# Minibinder substitutions against a TIR domain-containing protein from Pseudomonadota

Target sequence: MLYTSKRTVGELDLAELSLQGVILASGVGEKSAKFPCGGACARLPLVSQANPVLIFVTHCWENSDDYLRVFEYLESQRNFFYRNYSTPEQRPQGDKEALRESLRKQIAPSEAVIGLSSLFDAHQELLTFQLRFAQASHKPVILMKPFGARKDVPKALRDLANEVVDWDERALVDAIRRQARHEETTRWDTIEFKLD

Starting binder: GKKDEEFLEKAVKYKREFAKKFLAWQASSASSSEKEKMRDKAKKEGEAAAKELINLEKSSNFSEEMEIKAEDYINVLFANIYKLD

Folding the sequences together gives this model.
Amino acid sequence: MLYTSKRTVGELDLAELSLQGVILASGVGEKSAKFPCGGACARLPLVSQANPVLIFVTHCWENSDDYLRVFEYLESQRNFFYRNYSTPEQRPQGDKEALRESLRKQIAPSEAVIGLSSLFDAHQELLTFQLRFAQASHKPVILMKPFGARKDVPKALRDLANEVVDWDERALVDAIRRQARHEETTRWDTIEFKLD
Amino acid sequence: GKKDEEFLEKAVKYKREFAKKFLAWQASSASSSEKEKMRDKAKKEGEAAAKELINLEKSSNFSEEMEIKAEDYINVLFANIYKLD
């Protein structure tokens, strides 16, 4: 029976789009199973020199203080190996879409996205685009509070994050290990439970 | 509006069309050369569809809420295209 619904494009069609996205993400082909999603919990390699974690740090085409600070913090941790895909110095020529496409290509190969909430006030649109593409790509988002500020992270950003982290070298690395590689950081789980 | 409905209809159509091409490529037992051609064609067609959605977004006076939805659909299509890589 060939039954086509010309009216399925209504507001509830988003549920069908989500199902198609889940089907593609959960596809069991040789090429689509790099990261088993949801149902199949395959172990990823531990972070090591041979298997560095692949990260993207949000930026708005300049080396902001918090952007540079991320790398100072990561470098402070002796057995933490990473590869950075962010290229703020390589701003493409063109319109807004050219900037967006470059950011998509930087995010796509990463295993985790480190979001800098300090970019929100001056660069809200471009920052939220990066975090929203990370969500569309099923990349975990680790959101950093602004360095030295006591303000809460905006709810709009918090809603896009898998985890919100203070500026602490160990906390940042543990969040990356946990989110990107599912490494055991039980100390943090215990602390969060006690604070409840 | 009418432009909102046109965008959503095309976005659903293009996502479904790409999903079919992706599944056909994934399931194919053809030679690696033929699978590479299938992948390249699917990628080119997916990128053309994404460009059409971008152009429709640019030419439409979407509300802020609809702009966010439109960008999410475009981003999902690109995220799926990158899975061919």

All structures and binding effects described here were predicted by computation, not measured.

## Trial 1: Y82->H

Y82, in the binder's third helix, hydrogen-bonded to target E101 and lay against R104, A108 and F133. The Y82->H variant was predicted to bind about as well as the starting design, which remained the current lead.

Histidine kept the E101 bond and touched target K105 and A108, while binder K58 lost its salt bridge to target D95. A smaller ring seemed an adequate replacement here.

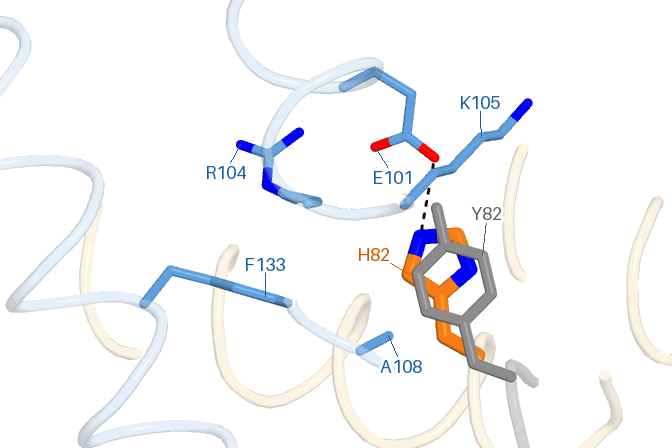
Y82->H with target E101, R104, K105, A108 and F133; in close-ups, the old side chain is gray, the new one orange and the target blue. Each close-up shows one of several predicted models, with close polar atoms joined by dashes; some don't hold up in repeat predictions, and the text doesn't count them.

## Trial 2: K15->L and Q26->R

Both positions were in the binder's first helix. K15 touched target L17 and hydrogen-bonded to its backbone, while Q26 only grazed target V28. The binder bearing both substitutions was predicted to engage the target far less tightly than the current lead, and was dropped.

Leucine still touched L17 but could not make the hydrogen bond, and arginine found no consistent partner. Binder L8 gained contact with target V9. Neither substitution was tested alone, so the loss could not be assigned to either.

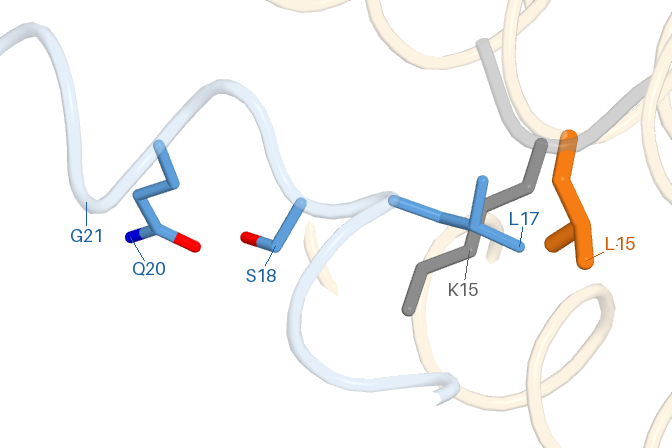
K15->L with target L17, S18, Q20 and G21.

## Trial 3: K58->L

K58, in the binder's second helix, formed a salt bridge with D95 in a target loop. Versus the current lead, K58->L was predicted to bind much worse, and was not kept.

The variant could not be placed reliably on the target. Leucine offers nothing to a carboxylate, so losing the charge pair may have contributed. However, that bridge had vanished in trial 1 without an evident penalty, so it was probably not the whole explanation.

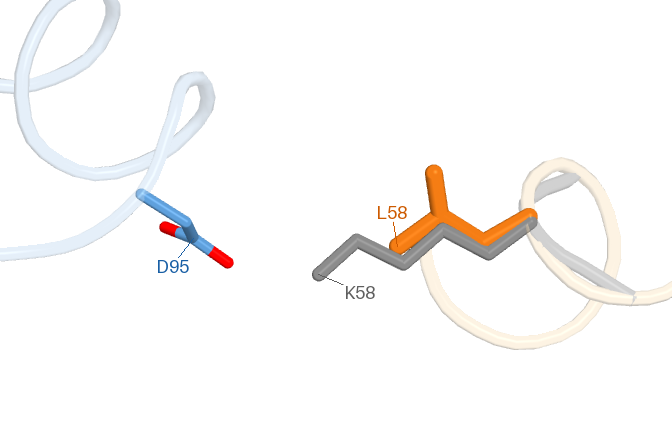
K58->L overlaid on the earlier design's pose, with target D95.

## Trial 4: N75->E

N75, in the binder's third helix, hydrogen-bonded to target R104 and rested against F133. When N75->E was modeled, the complex was strongly destabilized, so the current lead stood.

Glutamate formed a salt bridge with R104 and touched target F129 and F133. But the binder moved, losing the contacts of its I54, K58 and Y82 with target E97, D95 and F133, respectively. A longer, charged side chain probably fitted poorly beside these aromatic rings, despite the new bridge.

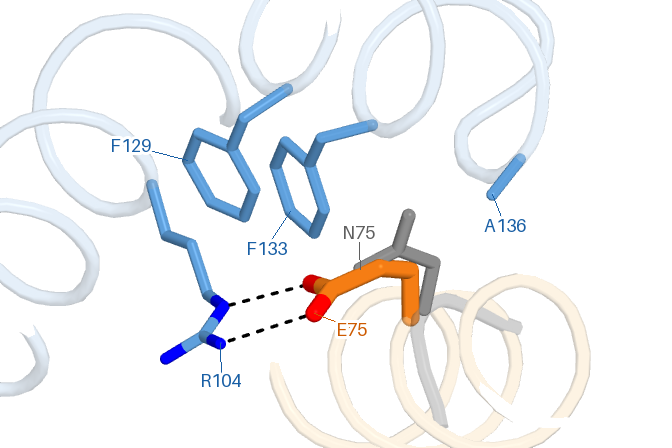
N75->E with target R104, F129, F133 and A136, with the old binder overlaid on the new pose.

## Trial 5: K83->Q

K83, near the end of the binder's third helix, made only glancing contact with target G21 and H138. Predicted affinity improved with K83->Q, and this variant became the current lead.

Glutamine had no persistent target partner, and binder K15 and Y73 both lost contact with target L17. The contacts therefore did not explain the gain. Removing an unpaired positive charge from the edge of the interface may have helped.

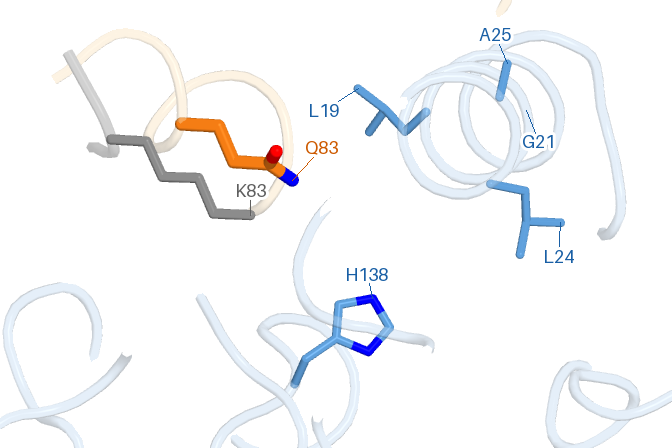
K83->Q with target L19, G21, L24, A25 and H138.

## Trial 6: I68->D and N75->F

In the binder's third helix, I68 made a backbone hydrogen bond to target R132, and N75 still bonded to target R104 beside F133. The doubly substituted variant was predicted to bind far worse than the current lead and was discarded.

No trustworthy binding arrangement emerged. Aspartate put a charge in place of a hydrophobic side chain, and phenylalanine put a bulky ring in place of a hydrogen-bonding amide. This trial could not separate their effects.

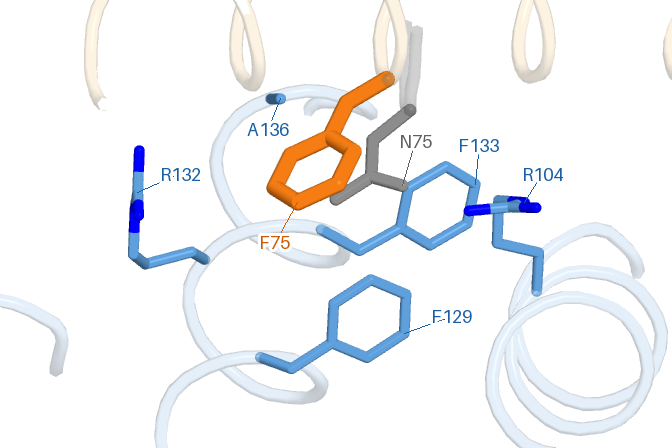
N75->F with target R104, F129, R132, F133 and A136.

## Trial 7: N75->D

This substitution also replaced the binder amide that contacted target R104 and F133. The binder bearing N75->D was expected to engage the target less tightly than the current lead, and was set aside.

Aspartate made a salt bridge with R104 and stayed against F133, while binder F22 gained contact with target I23. Since aspartate is nearly the same shape as asparagine, charge was the likely problem. Stripping water from a carboxylate beside an aromatic ring can cost more than a salt bridge repays.

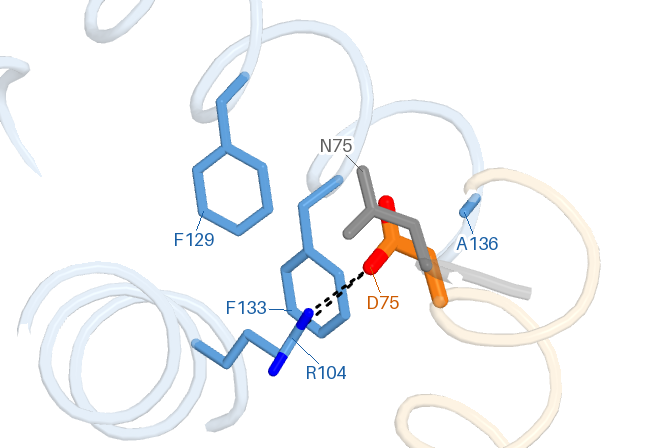
N75->D with target R104, F129, F133 and A136.

## Trial 8: V76->F

V76, in the binder's third helix, only brushed target A136. Versus the current lead, V76->F bound worse in the prediction and was not carried forward.

Phenylalanine made fuller contact with A136, and the binder repositioned. The contacts gave no clear reason for the decline, though the ring may have needed more room than the site offered.

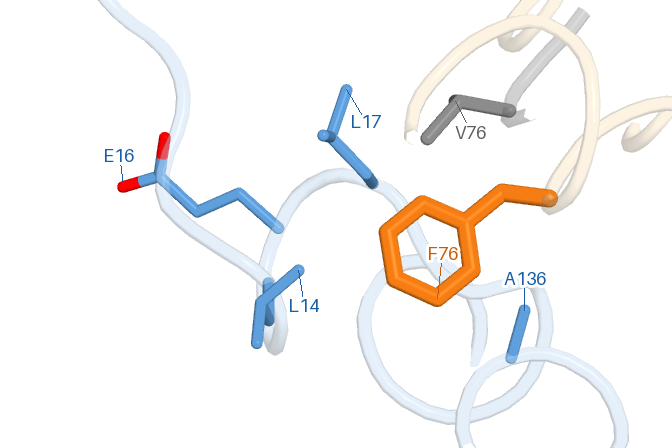
V76->F with target L14, E16, L17 and A136.

## Trial 9: Y82->F

In the current lead, binder Y82 lay against target R104, A108 and F133, without its earlier hydrogen bond to E101. When Y82->F was modeled, the stability of the complex was essentially unaffected, and tyrosine was retained.

Phenylalanine kept those contacts and added target K105, while binder N75 reached target F129. Together with the histidine result, this suggested that the tyrosine hydroxyl was dispensable and that different rings could serve.

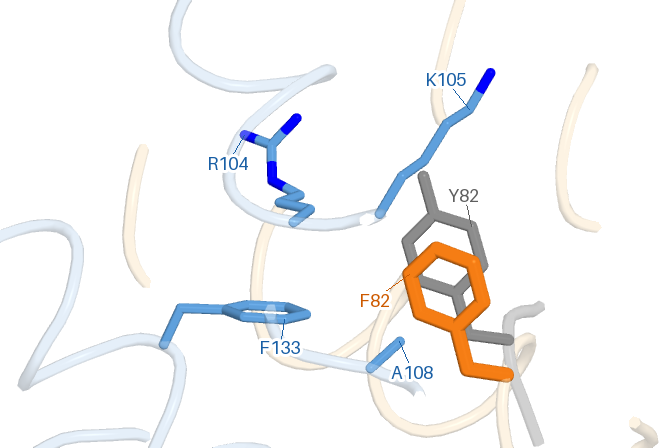
Y82->F with target R104, K105, A108 and F133.

## Trial 10: N75->Q

This substitution lengthened binder N75, the partner of target R104 and F133, by a methylene group. Predicted affinity fell far below that of the current lead, so asparagine stayed.

Glutamine preserved the R104 hydrogen bond and touched target F129 and F133. Binder K15 bonded to the backbone of target L17 again, and binder A19 met target V22. Those contacts did not account for the loss. With charge unchanged, the likeliest inference was that side-chain length also mattered, consistent with glutamate's steep penalty.

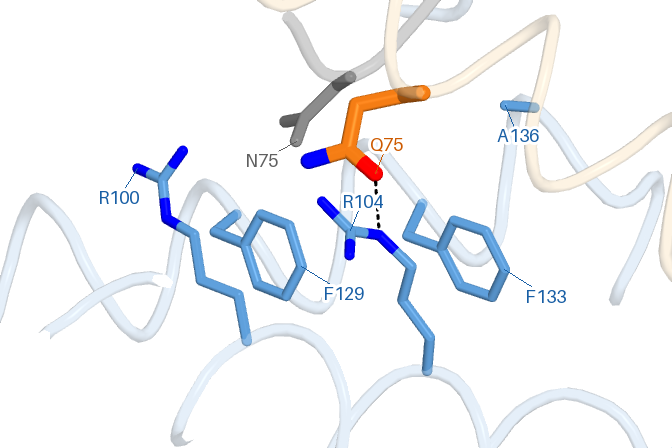
N75->Q with target R100, R104, F129, F133 and A136.

## Trial 11: K69->H

K69, in the binder's third helix, had only a marginal contact with target E11. The K69->H variant was predicted to bind about equally well, leaving the current lead in place.

Histidine just grazed target G10, and binder K15 regained contact with target L17. Neither side chain at position 69 engaged much, which probably explained the tolerance.

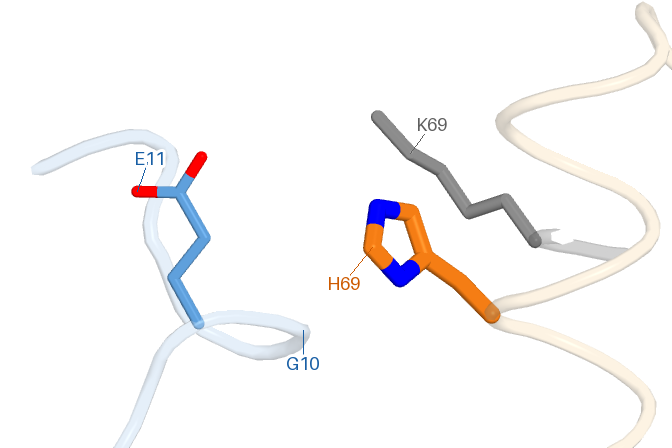
K69->H with target G10 and E11.

## Trial 12: F78->Q

F78, in the binder's third helix, rested against target R104. The binder bearing F78->Q was predicted to hold the target less tightly than the current lead, and was not adopted.

Glutamine still touched R104, and binder A79 reached target F133, but binder E57 came close to the like-charged target E97. That repulsion may have contributed. A polar amide was also probably a poorer partner for the hydrocarbon stretch of the arginine side chain.

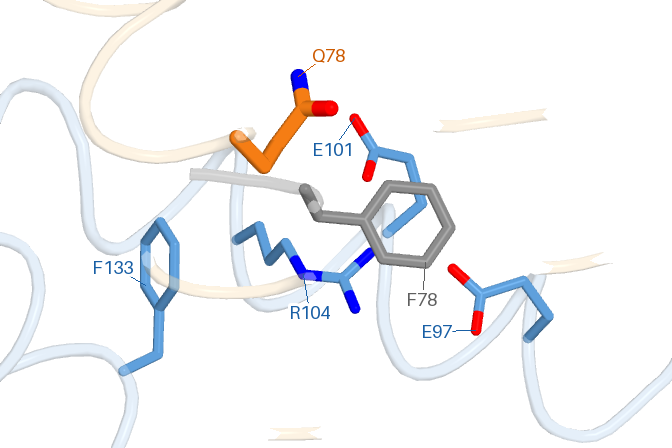
F78->Q with target E97, E101, R104 and F133.

## Trial 13: Y73->F

Y73, in the binder's third helix, had no lasting target contact in the current lead. Versus that design, Y73->F was computed to bind equally well, and was not taken forward.

Phenylalanine touched target L17. Binder K15 bonded to the backbone of target E16, and binder F22 and V76 met target I23 and A136, respectively. These additions brought no clear benefit, and the hydroxyl apparently mattered little at this stage.

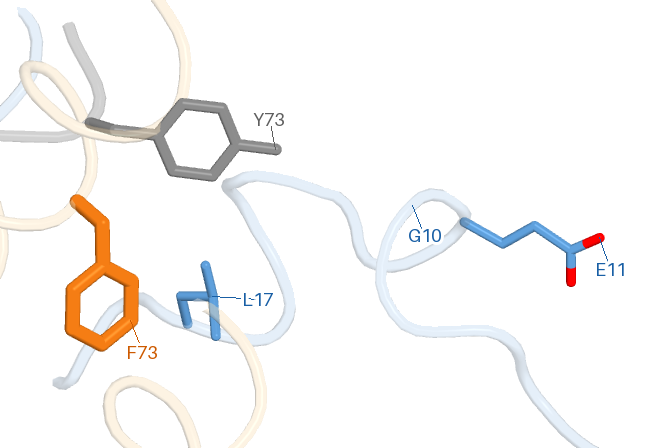
Y73->F with target G10, E11 and L17.

## Trial 14: F78->V

This substitution replaced the binder ring lying against target R104 with a small, branched side chain. When F78->V was modeled, the complex was stabilized, and this variant, which also carried K83->Q, became the current lead.

Valine touched both R104 and target F133, and neighboring binder A79 also reached F133. A compact hydrophobic group probably let the helix seat more closely. Glutamine had also allowed the A79 contact, so nonpolar character seemed to matter alongside size.

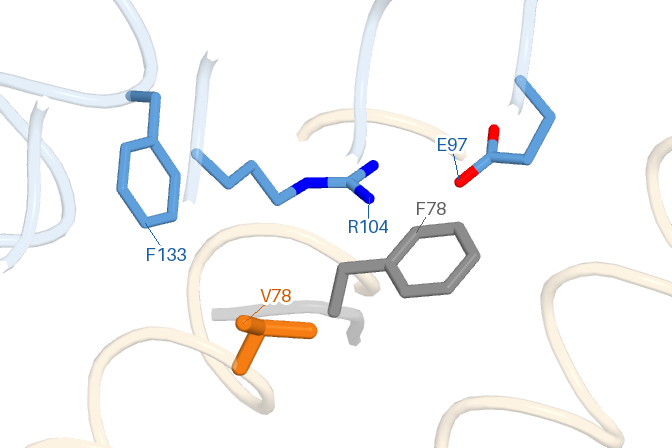
F78->V with target E97, R104 and F133.

## Trial 15: N75->F

In the current lead, binder N75 hydrogen-bonded to target R104 and touched F129 and F133. Predicted affinity declined sharply with N75->F alone, and the substitution was rejected.

As in trial 6, no dependable complex was obtained. Phenylalanine could not make the R104 hydrogen bond and was probably too bulky, despite the aromatic neighbors. It might have been enough to cause the earlier loss too, leaving the effect of I68->D unknown.

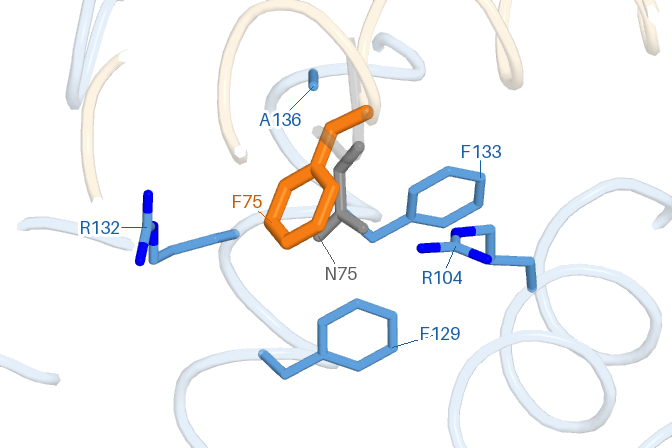
N75->F with target R104, F129, R132, F133 and A136.

## Trial 16: K15->I and L23->F

In the binder's first helix, K15 now touched target S18, while L23 had no regular target partner. The variant with both substitutions was predicted to bind better and became the current lead.

Isoleucine lay against target L17, and phenylalanine reached target L19, V22 and I23. Binder E9 and V12 gained contact with target V9, and V12 also with L17. Fuller coverage of this hydrophobic surface was a plausible reason, but neither substitution could be credited individually.

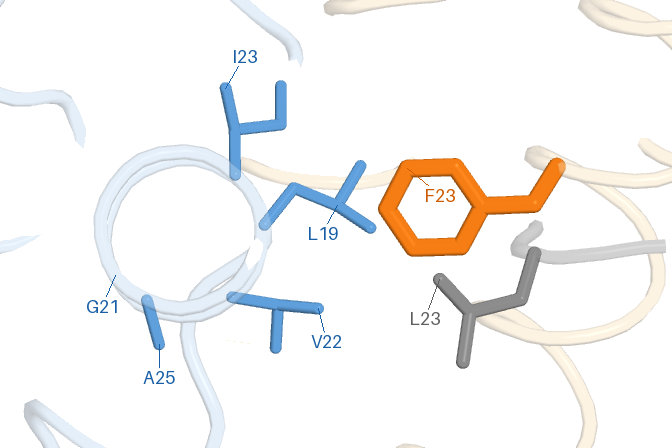
L23->F with target L19, G21, V22, I23 and A25.

## The final design

The best design overall carried K15->I, L23->F, F78->V and K83->Q, and was predicted to bind far better than the start, with a confidently modeled interface.

Final sequence: GKKDEEFLEKAVKYIREFAKKFFAWQASSASSSEKEKMRDKAKKEGEAAAKELINLEKSSNFSEEMEIKAEDYINVLVANIYQLD

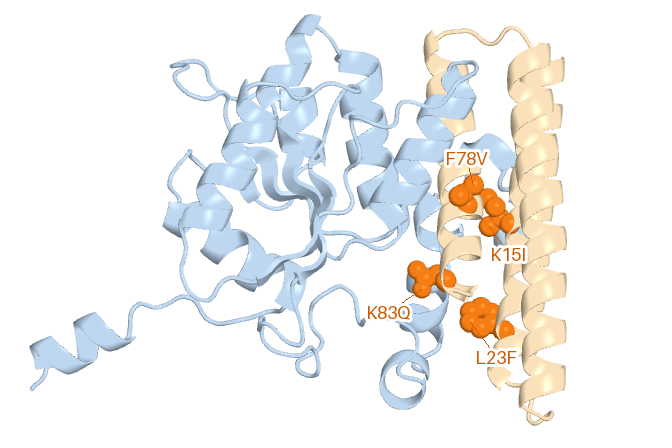
The final complex, with the target in pale blue, the binder in pale orange and side chains that differ from the start as orange spheres.

## What this target wants from a binder

The predictions favored a short, neutral amide at binder position 75, bonded to target R104 beside F129 and F133. Every longer, charged or aromatic replacement tried reduced predicted binding. Nearby, they favored a compact hydrophobic residue at 78, valine over phenylalanine at 76, and glutamine over lysine at 83. Position 82 tolerated tyrosine, histidine or phenylalanine.

They also favored covering the target's hydrophobic stretch from V9 to I23. In the final model, binder L8, V12, I15, F22, F23, Y73 and V76 did this, with I15 and F23 supported only as a pair. Binder N80 added hydrogen bonds to the backbone of target L17 and L19.

Binder K58, E71 and D72 formed salt bridges with target D95, R100 and R132, respectively. Only K58 was tested, and the predictions strongly favored it over leucine. They argued against adding charge or bulk at 75, bulk at 76 or polarity at 78, even when the new side chain appeared to gain a contact.